The target is a GH16 domain-containing protein from Actinomycetota: MATATIHDDFDGGELDPTSWVDHYLPQWTTPERSAARYDWPSDGIRLRIDADQPGWREADGPMRVSNLQTGTFSGPADSTRGTHRHRLDGLRVVTPQPTRRLWTPTAGEVTVRVSASADPTVMVGIWLVGFEASGPEDSGELCIAELFGDKVGASTSIVRVGIKAHHDPRLVDEIRDIPLAIDATQPHSYGVRWSSDVTEFSVDGVVVMTSGQRVSYEQQLMIDLFEFPSSSVRAPANYPKSARIHSVRATSAT

The starting binder was this nanobody: EVQLVESGGGLVQAGGSLGLSCSASGLDFEFYIMGWYRQAPGKQREFVARINVVGETDYADTVKGRFTISRDNAKNTVYLQMNSLKPEDTAVYYCSSDLGFRLEYWGQGTLVTVSS

This is the structural model for those sequences.
């Protein structure tokens, strides 16, 4: 289905392969290191970091990721072309990926309903990242939400939103940390609408940031749970670390 | 509070050498990719060198063979040894730290001036 829409409540007990790749940027590392860990509670999909999960790349230390994304692209092994090459001098293709455009529009609207984690070592990310198949400068990111566990609380949660230029010289970083009177560990909706004229970021249907900067090239959706290294002991009793994705609604403006 | 403090900048003659260091506090240093960037007057900040958590290094083409980055995790310190300096190496040099693409910290910078 090469349609302009994702409507996924994660209620079928398995991922829809026409919408989702369950690896984090698999071209840059091995399949074992990029594979997501997840299971199926009654209210959606639960992304996990397990105690035995490998780090994403040895060069990045013990950082671990469980991710869903709506496309893949890379050049051949050992080349430097691939989606979200966020370290120009550190990323070469390990596992070549075919070009897969499951949902990669140039404009549209996304809403993701998520329950984040208050674990201080983790972050839930919801991003649109430049697909880069047409060129490495098409790398700009719309950060729909970054929810850091040490910034999430019962009365107030900080939601990071905005635009990251990465390697797009036409953009400038425009990132906001927005304190909201919400408990982000409970279900909330995080969204973006972007067009040739305006980009609007929203939480629970309320616009929290507007930008006149434009991202006018293919973007892929990524929803992830990151665990960052820390000096805290990584005791097995602290695992799994998790977050829940309850639903995704995504439409392209063809 | 994370702090990165550079030192070792100064005035040096072309062809000379200078060593920079950056002390880090408030972070678990061994888990961070550490780097050096520089900014010449009127120019954008540019990448110079990086060292990852397993000690692998990478350099901008303009400094390869002349500059060496190293780290001492016991001292929470990253170093930049700059040899065969040229006037175009004149810049403010910034220490950086990076934990997995989403957490970045920067120092205040140290000025290096290379006179001809």
């Amino acid at each position: 289905m090469a349609t302009a829409t994702i409507h996924d409540d994660f209620d079928g007990g398995e991922l829809d392969p026409t919408s989702w790749v369950d690896h984090y940027l698999p071209q840059w590392t091995t399949p074992e290191r990029s594979a997501a860990r997840y299971d199926w509670p009654s209210d959606g999909i639960r992304l996990r970091i397990d105690a035995d999960q490998p780090g994403w790349r040895e060069a990045d230390g013990p950082m671990r990721v469980s991710n869903l994304q709506t496309g893949t692209f890379s050049g051949p092994a050992d080349s430097t072309r691939g989606t979200h090459r966020h370290r120009l001098d550190g990323l070469r293709v390990v596992t070549p990926q075919p070009t897969r455009r499951l949902w990669t529009p140039t404009a549209g609207e996304v809403t993701v309903r998520v329950s984040a984690s208050a674990d201080p070592t983790v972050m839930v990310g919801i991003w649109l990242v430049g697909f880069e198949a047409s060129g490495p400068e098409d790398s700009g990111e719309l950060c729909i939400a970054e929810l850091f566990g040490d910034k999430v609380g019962a009365s107030t949660s900080i939601v990071r939103v905005g635009i990251k230029a990465h390697h797009d010289p036409r953009l400038v970083d425009e990132i906001r940390d927005i304190p909201l009177a919400i408990d982000a560990t409970q279900p909330h909706s995080y969204g973006v609408r972007w067009s040739s004229d305006v980009t609007e970021f929203s939480v629970d249907g309320v616009v929290v940031m507007t930008s006149g900067q434009r991202v006018s090239y293919e973007q892929q959706l990524m929803i992830d749970l990151f665990e960052f290294p820390s000096s805290s002991v990584r005791a097995p009793a602290n695992y799994p670390k998790s977050a829940r994705i309850h639903s995704v609604r995504a439409t392209s403006a063809t | 509070e994370v702090q990165l403090v550079e030192s070792g900048g100064g005035l040096v003659q072309a062809g000379g050498s200078l060593g920079l260091s950056c002390s880090a506090s408030g972070l678990d240093f061994e888990f961070y990719i550490m780097g050096w960037y520089r900014q010449a007057p009127g120019k954008q900040r540019e990448f110079v060198a990086r060292i990852n958590v397993v000690g692998e290094t990478d350099y901008a083409d303009t400094v390869k063979g002349r500059f060496t980055i190293s780290r001492d995790n016991a001292k929470n310190t990253v170093y930049l040894q700059m040899n065969s300096l040229k006037p175009e190496d004149t810049a403010v040099y910034y220490c950086s730290s990076d934990l997995g693409f989403r957490l970045e910290y920067w120092g205040q910078g140290t000025l290096v001036t290379v006179s001809s």

The nanobody's CDR3 reached toward target strands bearing M123, W127 and the acidic pair E141 and E146. CDR1 lay against the target loop around P229, and CDR2 met the loops around A59 and D89. Residues are numbered sequentially along each chain, without an antibody scheme.

All structures and binding effects here were computed, not measured. Each variant was compared with the parent sequence, the best design up to that point.

## Variant 1: V54F

V54, in CDR2, rested against the target's E58. With V54F, predicted binding dropped. No reliable pose emerged, so the cause is uncertain, though the ring may have been too bulky.

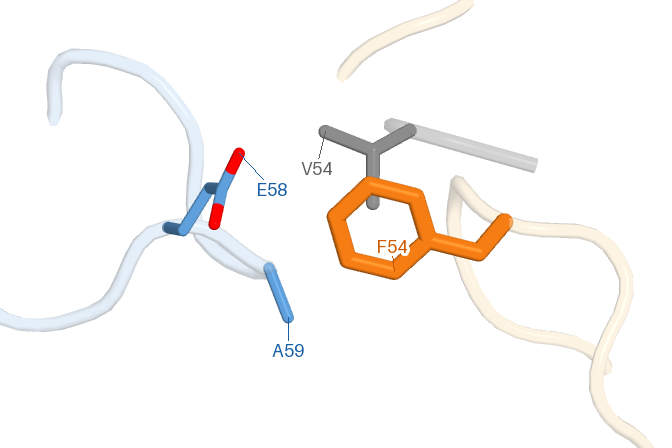
V54F near target E58 and A59, with the old side chain in gray, the new one in orange and target residues in blue. Only one of the repeated predictions is pictured each time, with dashes for its possible hydrogen bonds; the text counts only contacts that most of the models share.

## Variant 2: R102M

R102, in CDR3, touched target M123 and W127 and formed salt bridges with E141 and E146, close to the like-charged K164. R102M left modelled binding essentially unchanged. Methionine kept M123 and W127 and added F226 and F228. Nonpolar contact and relief from K164 may have offset the lost bridges.

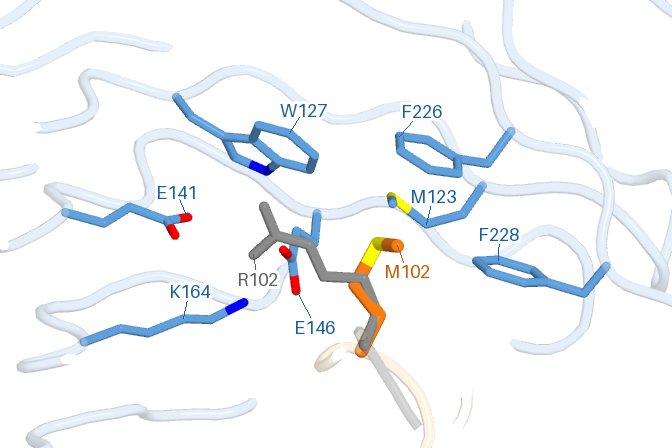
R102M among target M123, W127, E141, E146, F226 and F228.

## Variant 3: D58F

D58, in CDR2, sat against the target's D89, acid beside acid. The D58F variant won by a wide margin on predicted affinity and became the parent sequence. Phenylalanine touched target D89 and G90, while binder V53 gained a backbone hydrogen bond to target A59. Removing the repulsion probably helped, at least with CDR2 arranged this way.

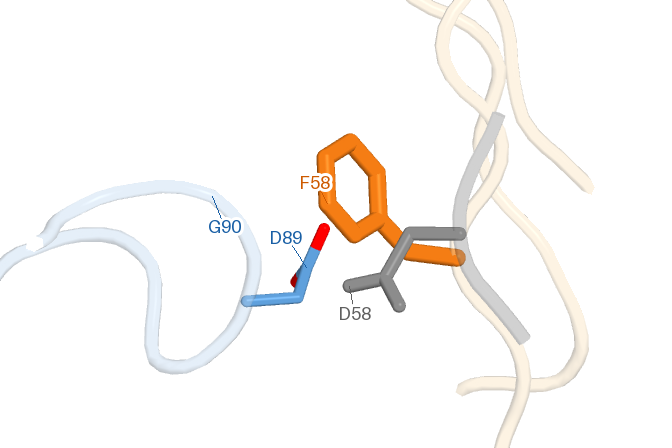
D58F beside target D89 and G90.

## Variant 4: F31I+E56W

F31, in CDR1, lay against target P62 and P229, while E56, in CDR2, grazed A59. This variant was predicted to bind far worse. The pose shifted, leaving isoleucine only brushing target F228 and P229, with tryptophan against E58. Losing the ring's fit against the prolines may have mattered, but either swap could be responsible.

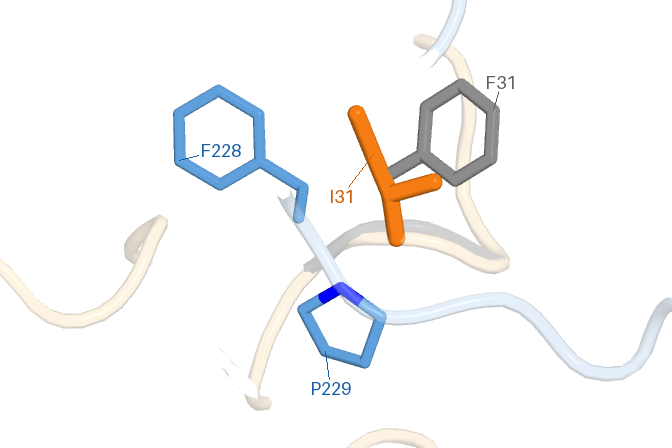
F31I near target F228 and P229, with the old binder laid onto the new pose.

## Variant 5: R102Y

Besides its salt bridges, R102 now hydrogen-bonded to target H84 and touched M123, W127 and F228. Bearing R102Y, the binder was expected to bind less strongly. Tyrosine hydrogen-bonded to target Y24 and met W127, F226 and F228, but lost M123 and the bridges. Since uncharged methionine had been tolerated, the rigid ring was perhaps more of a problem than the missing charge.

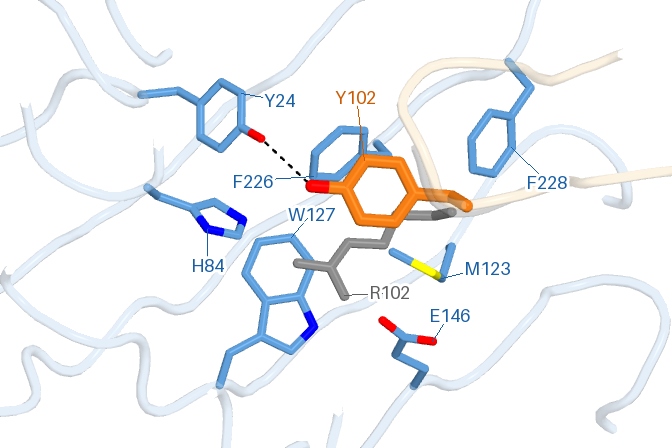
R102Y among target Y24, H84, M123, W127, F226 and F228.

## Variant 6: F31I+L99W

F31 touched target P62 and P229, and L99, in CDR3, touched F228 and P229. With both swaps, modelled binding fell sharply. Isoleucine kept both prolines, while tryptophan traded F228 for D60 and M63. The pose shifted, and binder D28 lost its hydrogen bonds to target S231. Tryptophan may have crowded the site, although F31I could also be to blame.

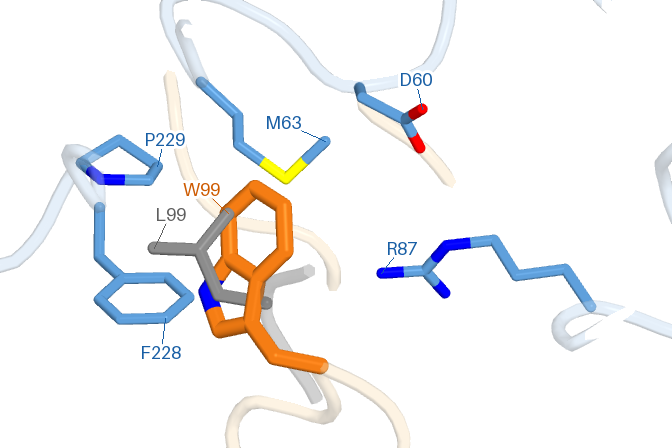
L99W among target D60, M63, R87, F228 and P229.

## Variant 7: G100S+L103P

In CDR3, G100 skimmed target M63, F226 and F228, and L103 leaned on F228. Together, the swaps weakened predicted binding. Serine touched F228, proline made no lasting contact, and binder R102 lost target H84 and M123. Either swap could have reshaped the loop by restricting its backbone.

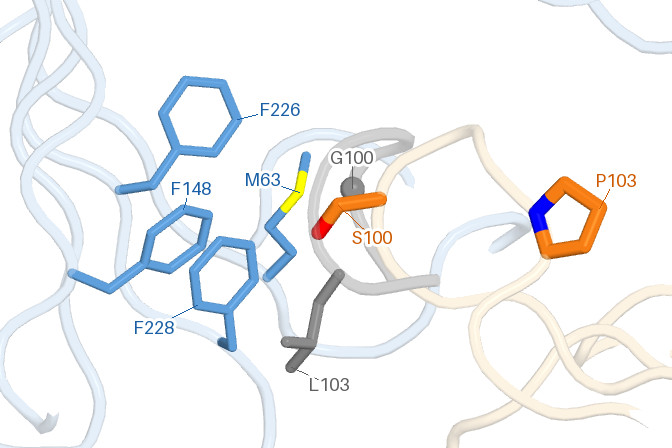
G100S+L103P near target M63, F148, F226 and F228.

## Variant 8: F101G

F101, in CDR3, rested on the target's H86. F101G won on computed affinity and was carried forward. Glycine made no consistent contact, so contacts do not explain the gain. The loop may have settled more easily without the ring.

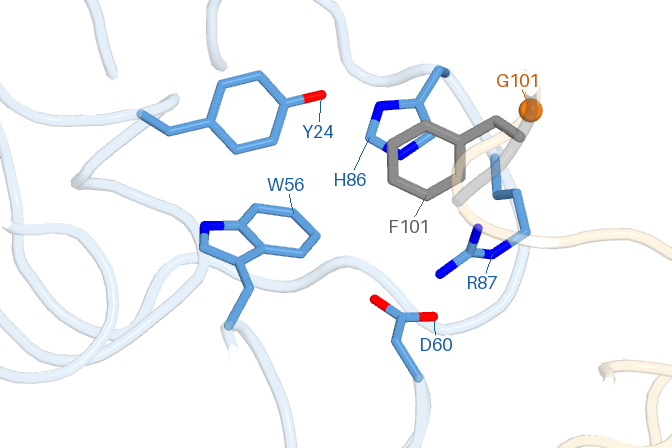
F101G near target W56, D60, H86 and R87.

## Variant 9: R50I+V54L

In CDR2, R50 formed a salt bridge with target D89 and touched R87, while V54 met E58 and A59. The variant was predicted to bind better and became the parent sequence. Isoleucine lay against target L88 and D89, and leucine kept valine's partners. Binder I33 also reached L88 and D89, and N52 hydrogen-bonded to D89. Nonpolar contact with L88 plausibly outweighed the lost bridge, though neither swap was tried alone.

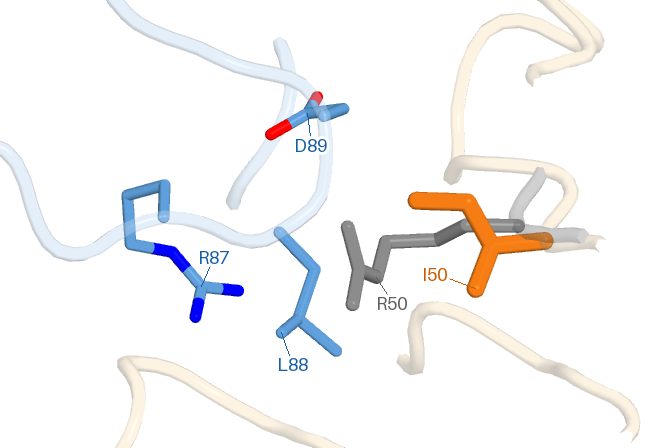
R50I beside target R87, L88 and D89.

## Variant 10: G55D

G55, in CDR2, had no lasting contact with the target. With G55D, modelled binding held steady. Aspartate found no partner either, which probably explains the tie.

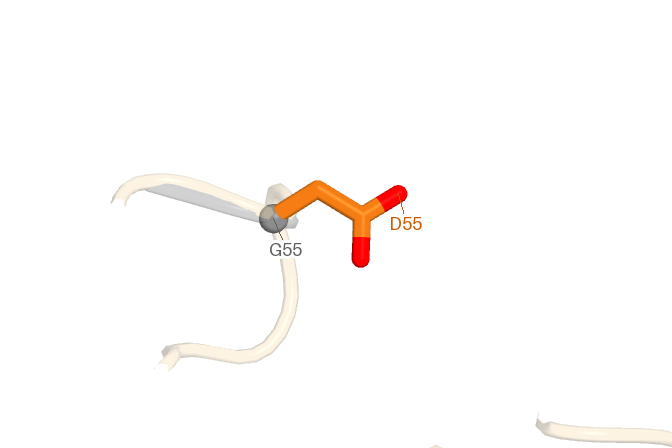
G55D, with no target residue close enough to draw.

## Variant 11: N52Y+F58L

N52 hydrogen-bonded to the target's D89, and F58 leaned on the same residue. The pair of swaps greatly weakened predicted binding. Leucine still touched D89, but tyrosine met A59 instead, and binder I33 and I50 lost target L88. Replacing the small hydrogen-bond donor seems the likelier cause, although neither swap was isolated.

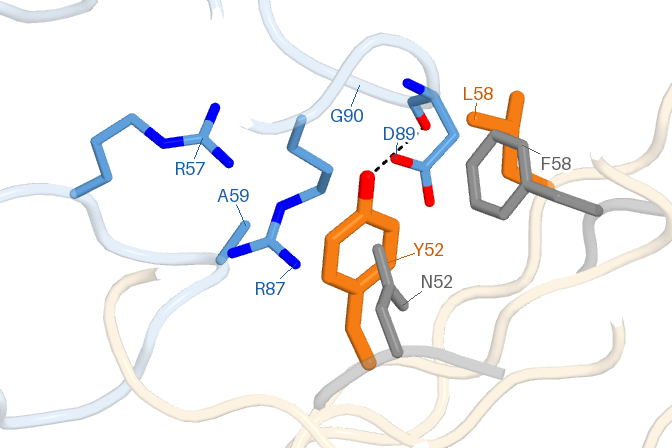
N52Y+F58L near target A59, R87, D89 and G90.

## Variant 12: F58D

F58 still touched target D89, and F58D restored the starting residue. The variant tied on predicted affinity. This time aspartate had no stable contact with the target. The altered CDR2 may have held it clear of D89, suggesting that the earlier gain owed more to relieving repulsion than to the ring itself.

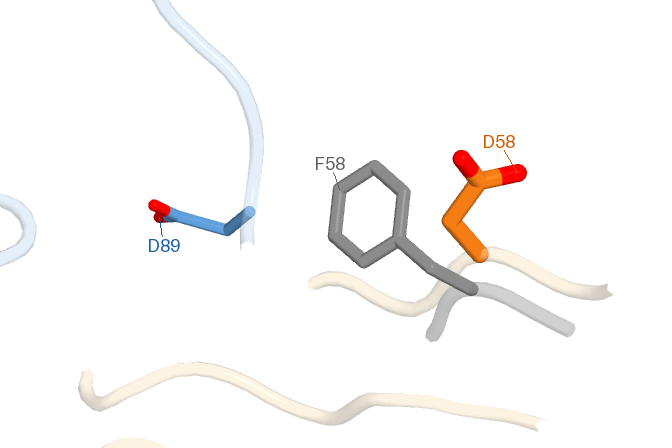
F58D beside target D89.

## Variant 13: L99I

L99 lay against target F228 and P229. L99I was predicted to bind about equally well. Isoleucine kept both partners and added M63, while binder I33 lost target L88 and D89. This nonpolar patch apparently accepted either aliphatic shape.

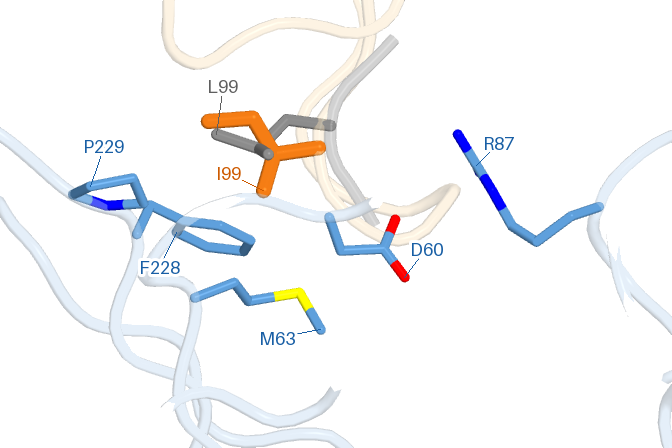
L99I among target M63, F228 and P229.

## Variant 14: D98Y

D98, in CDR3, formed a salt bridge with target R87 and touched L88. Bearing D98Y, the binder was expected to bind far less strongly. Tyrosine touched R87 but could not pair with its charge. Binder I33 and I50 lost target L88, and N52 lost its hydrogen bond to D89. The small acid had probably anchored this whole target loop.

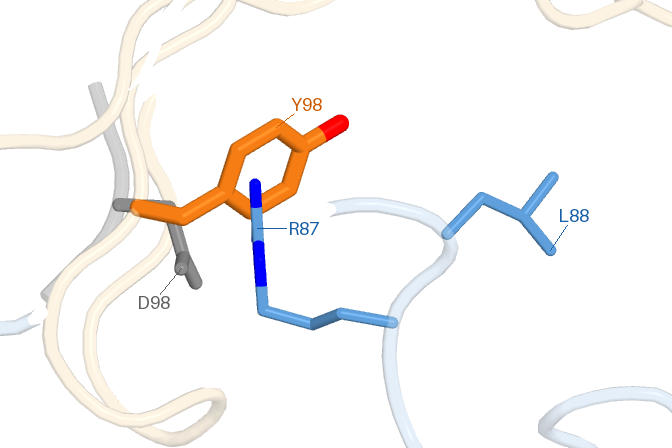
D98Y beside target R87 and L88.

## Variant 15: I33P+E104Q

I33, in CDR1, touched target L88 and D89, while E104, in CDR3, made no regular contact. Predicted binding rose, and both swaps were kept. Proline only grazed target R87, and glutamine found no partner. However, binder Y32 gained a hydrogen bond to the backbone of target P229, and framework F47 reached L88. Proline may have repositioned CDR1, but the swaps' contributions cannot be separated.

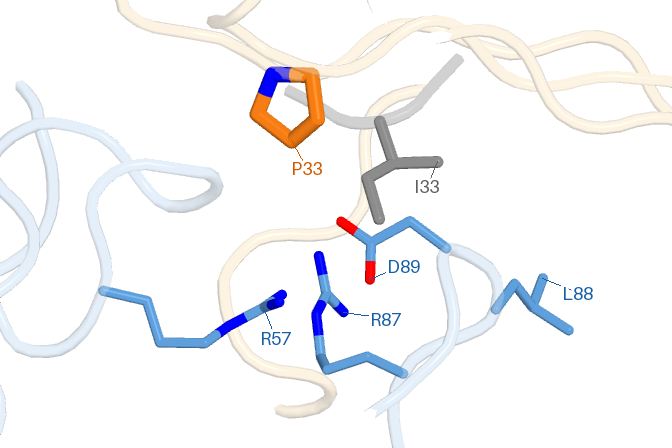
I33P near target R57, R87, L88 and D89.

## What the target wants

The best design carried I33P+R50I+V54L+D58F+F101G+E104Q. It had a confidently modelled interface and was predicted to bind far better than the start.

Its sequence was: EVQLVESGGGLVQAGGSLGLSCSASGLDFEFYPMGWYRQAPGKQREFVAIINVLGETFYADTVKGRFTISRDNAKNTVYLQMNSLKPEDTAVYYCSSDLGGRLQYWGQGTLVTVSS

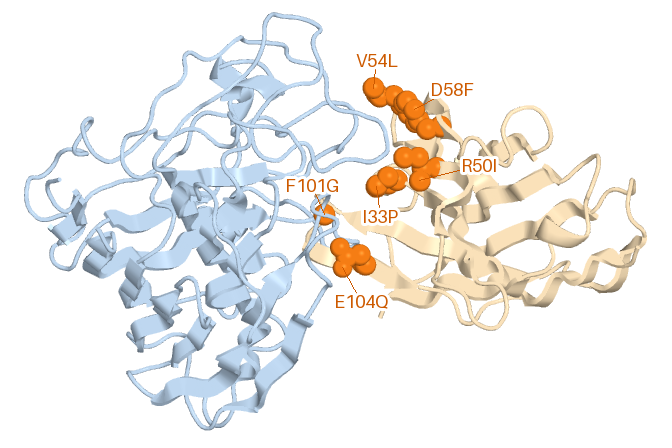
The final complex, with the target pale blue, the binder pale orange and side chains that differ from the start as orange spheres.

Along the target's R87–D89 loop, the predictions favor an acid at binder position 98 to pair with R87, nonpolar side chains at 47 and 50 against L88, and a small hydrogen-bond donor at 52 for D89. An acid at 58 seems costly only when it lies against D89.

Around target F228 and P229, they favor keeping the binder's aromatic F31 and Y32, with leucine or isoleucine at 99 and leucine at 103. Binder position 102 appears to suit a long, flexible side chain, arginine or methionine, that reaches target M123 and W127. Glycine is preferred to phenylalanine at 101, and valine or leucine fits at 54.

The swaps to avoid are mostly new rings. F54, Y98 and Y102 each lowered predicted binding on their own, while Y52, W56, W99 and I31 are suspect only from paired swaps, as are S100 and P103.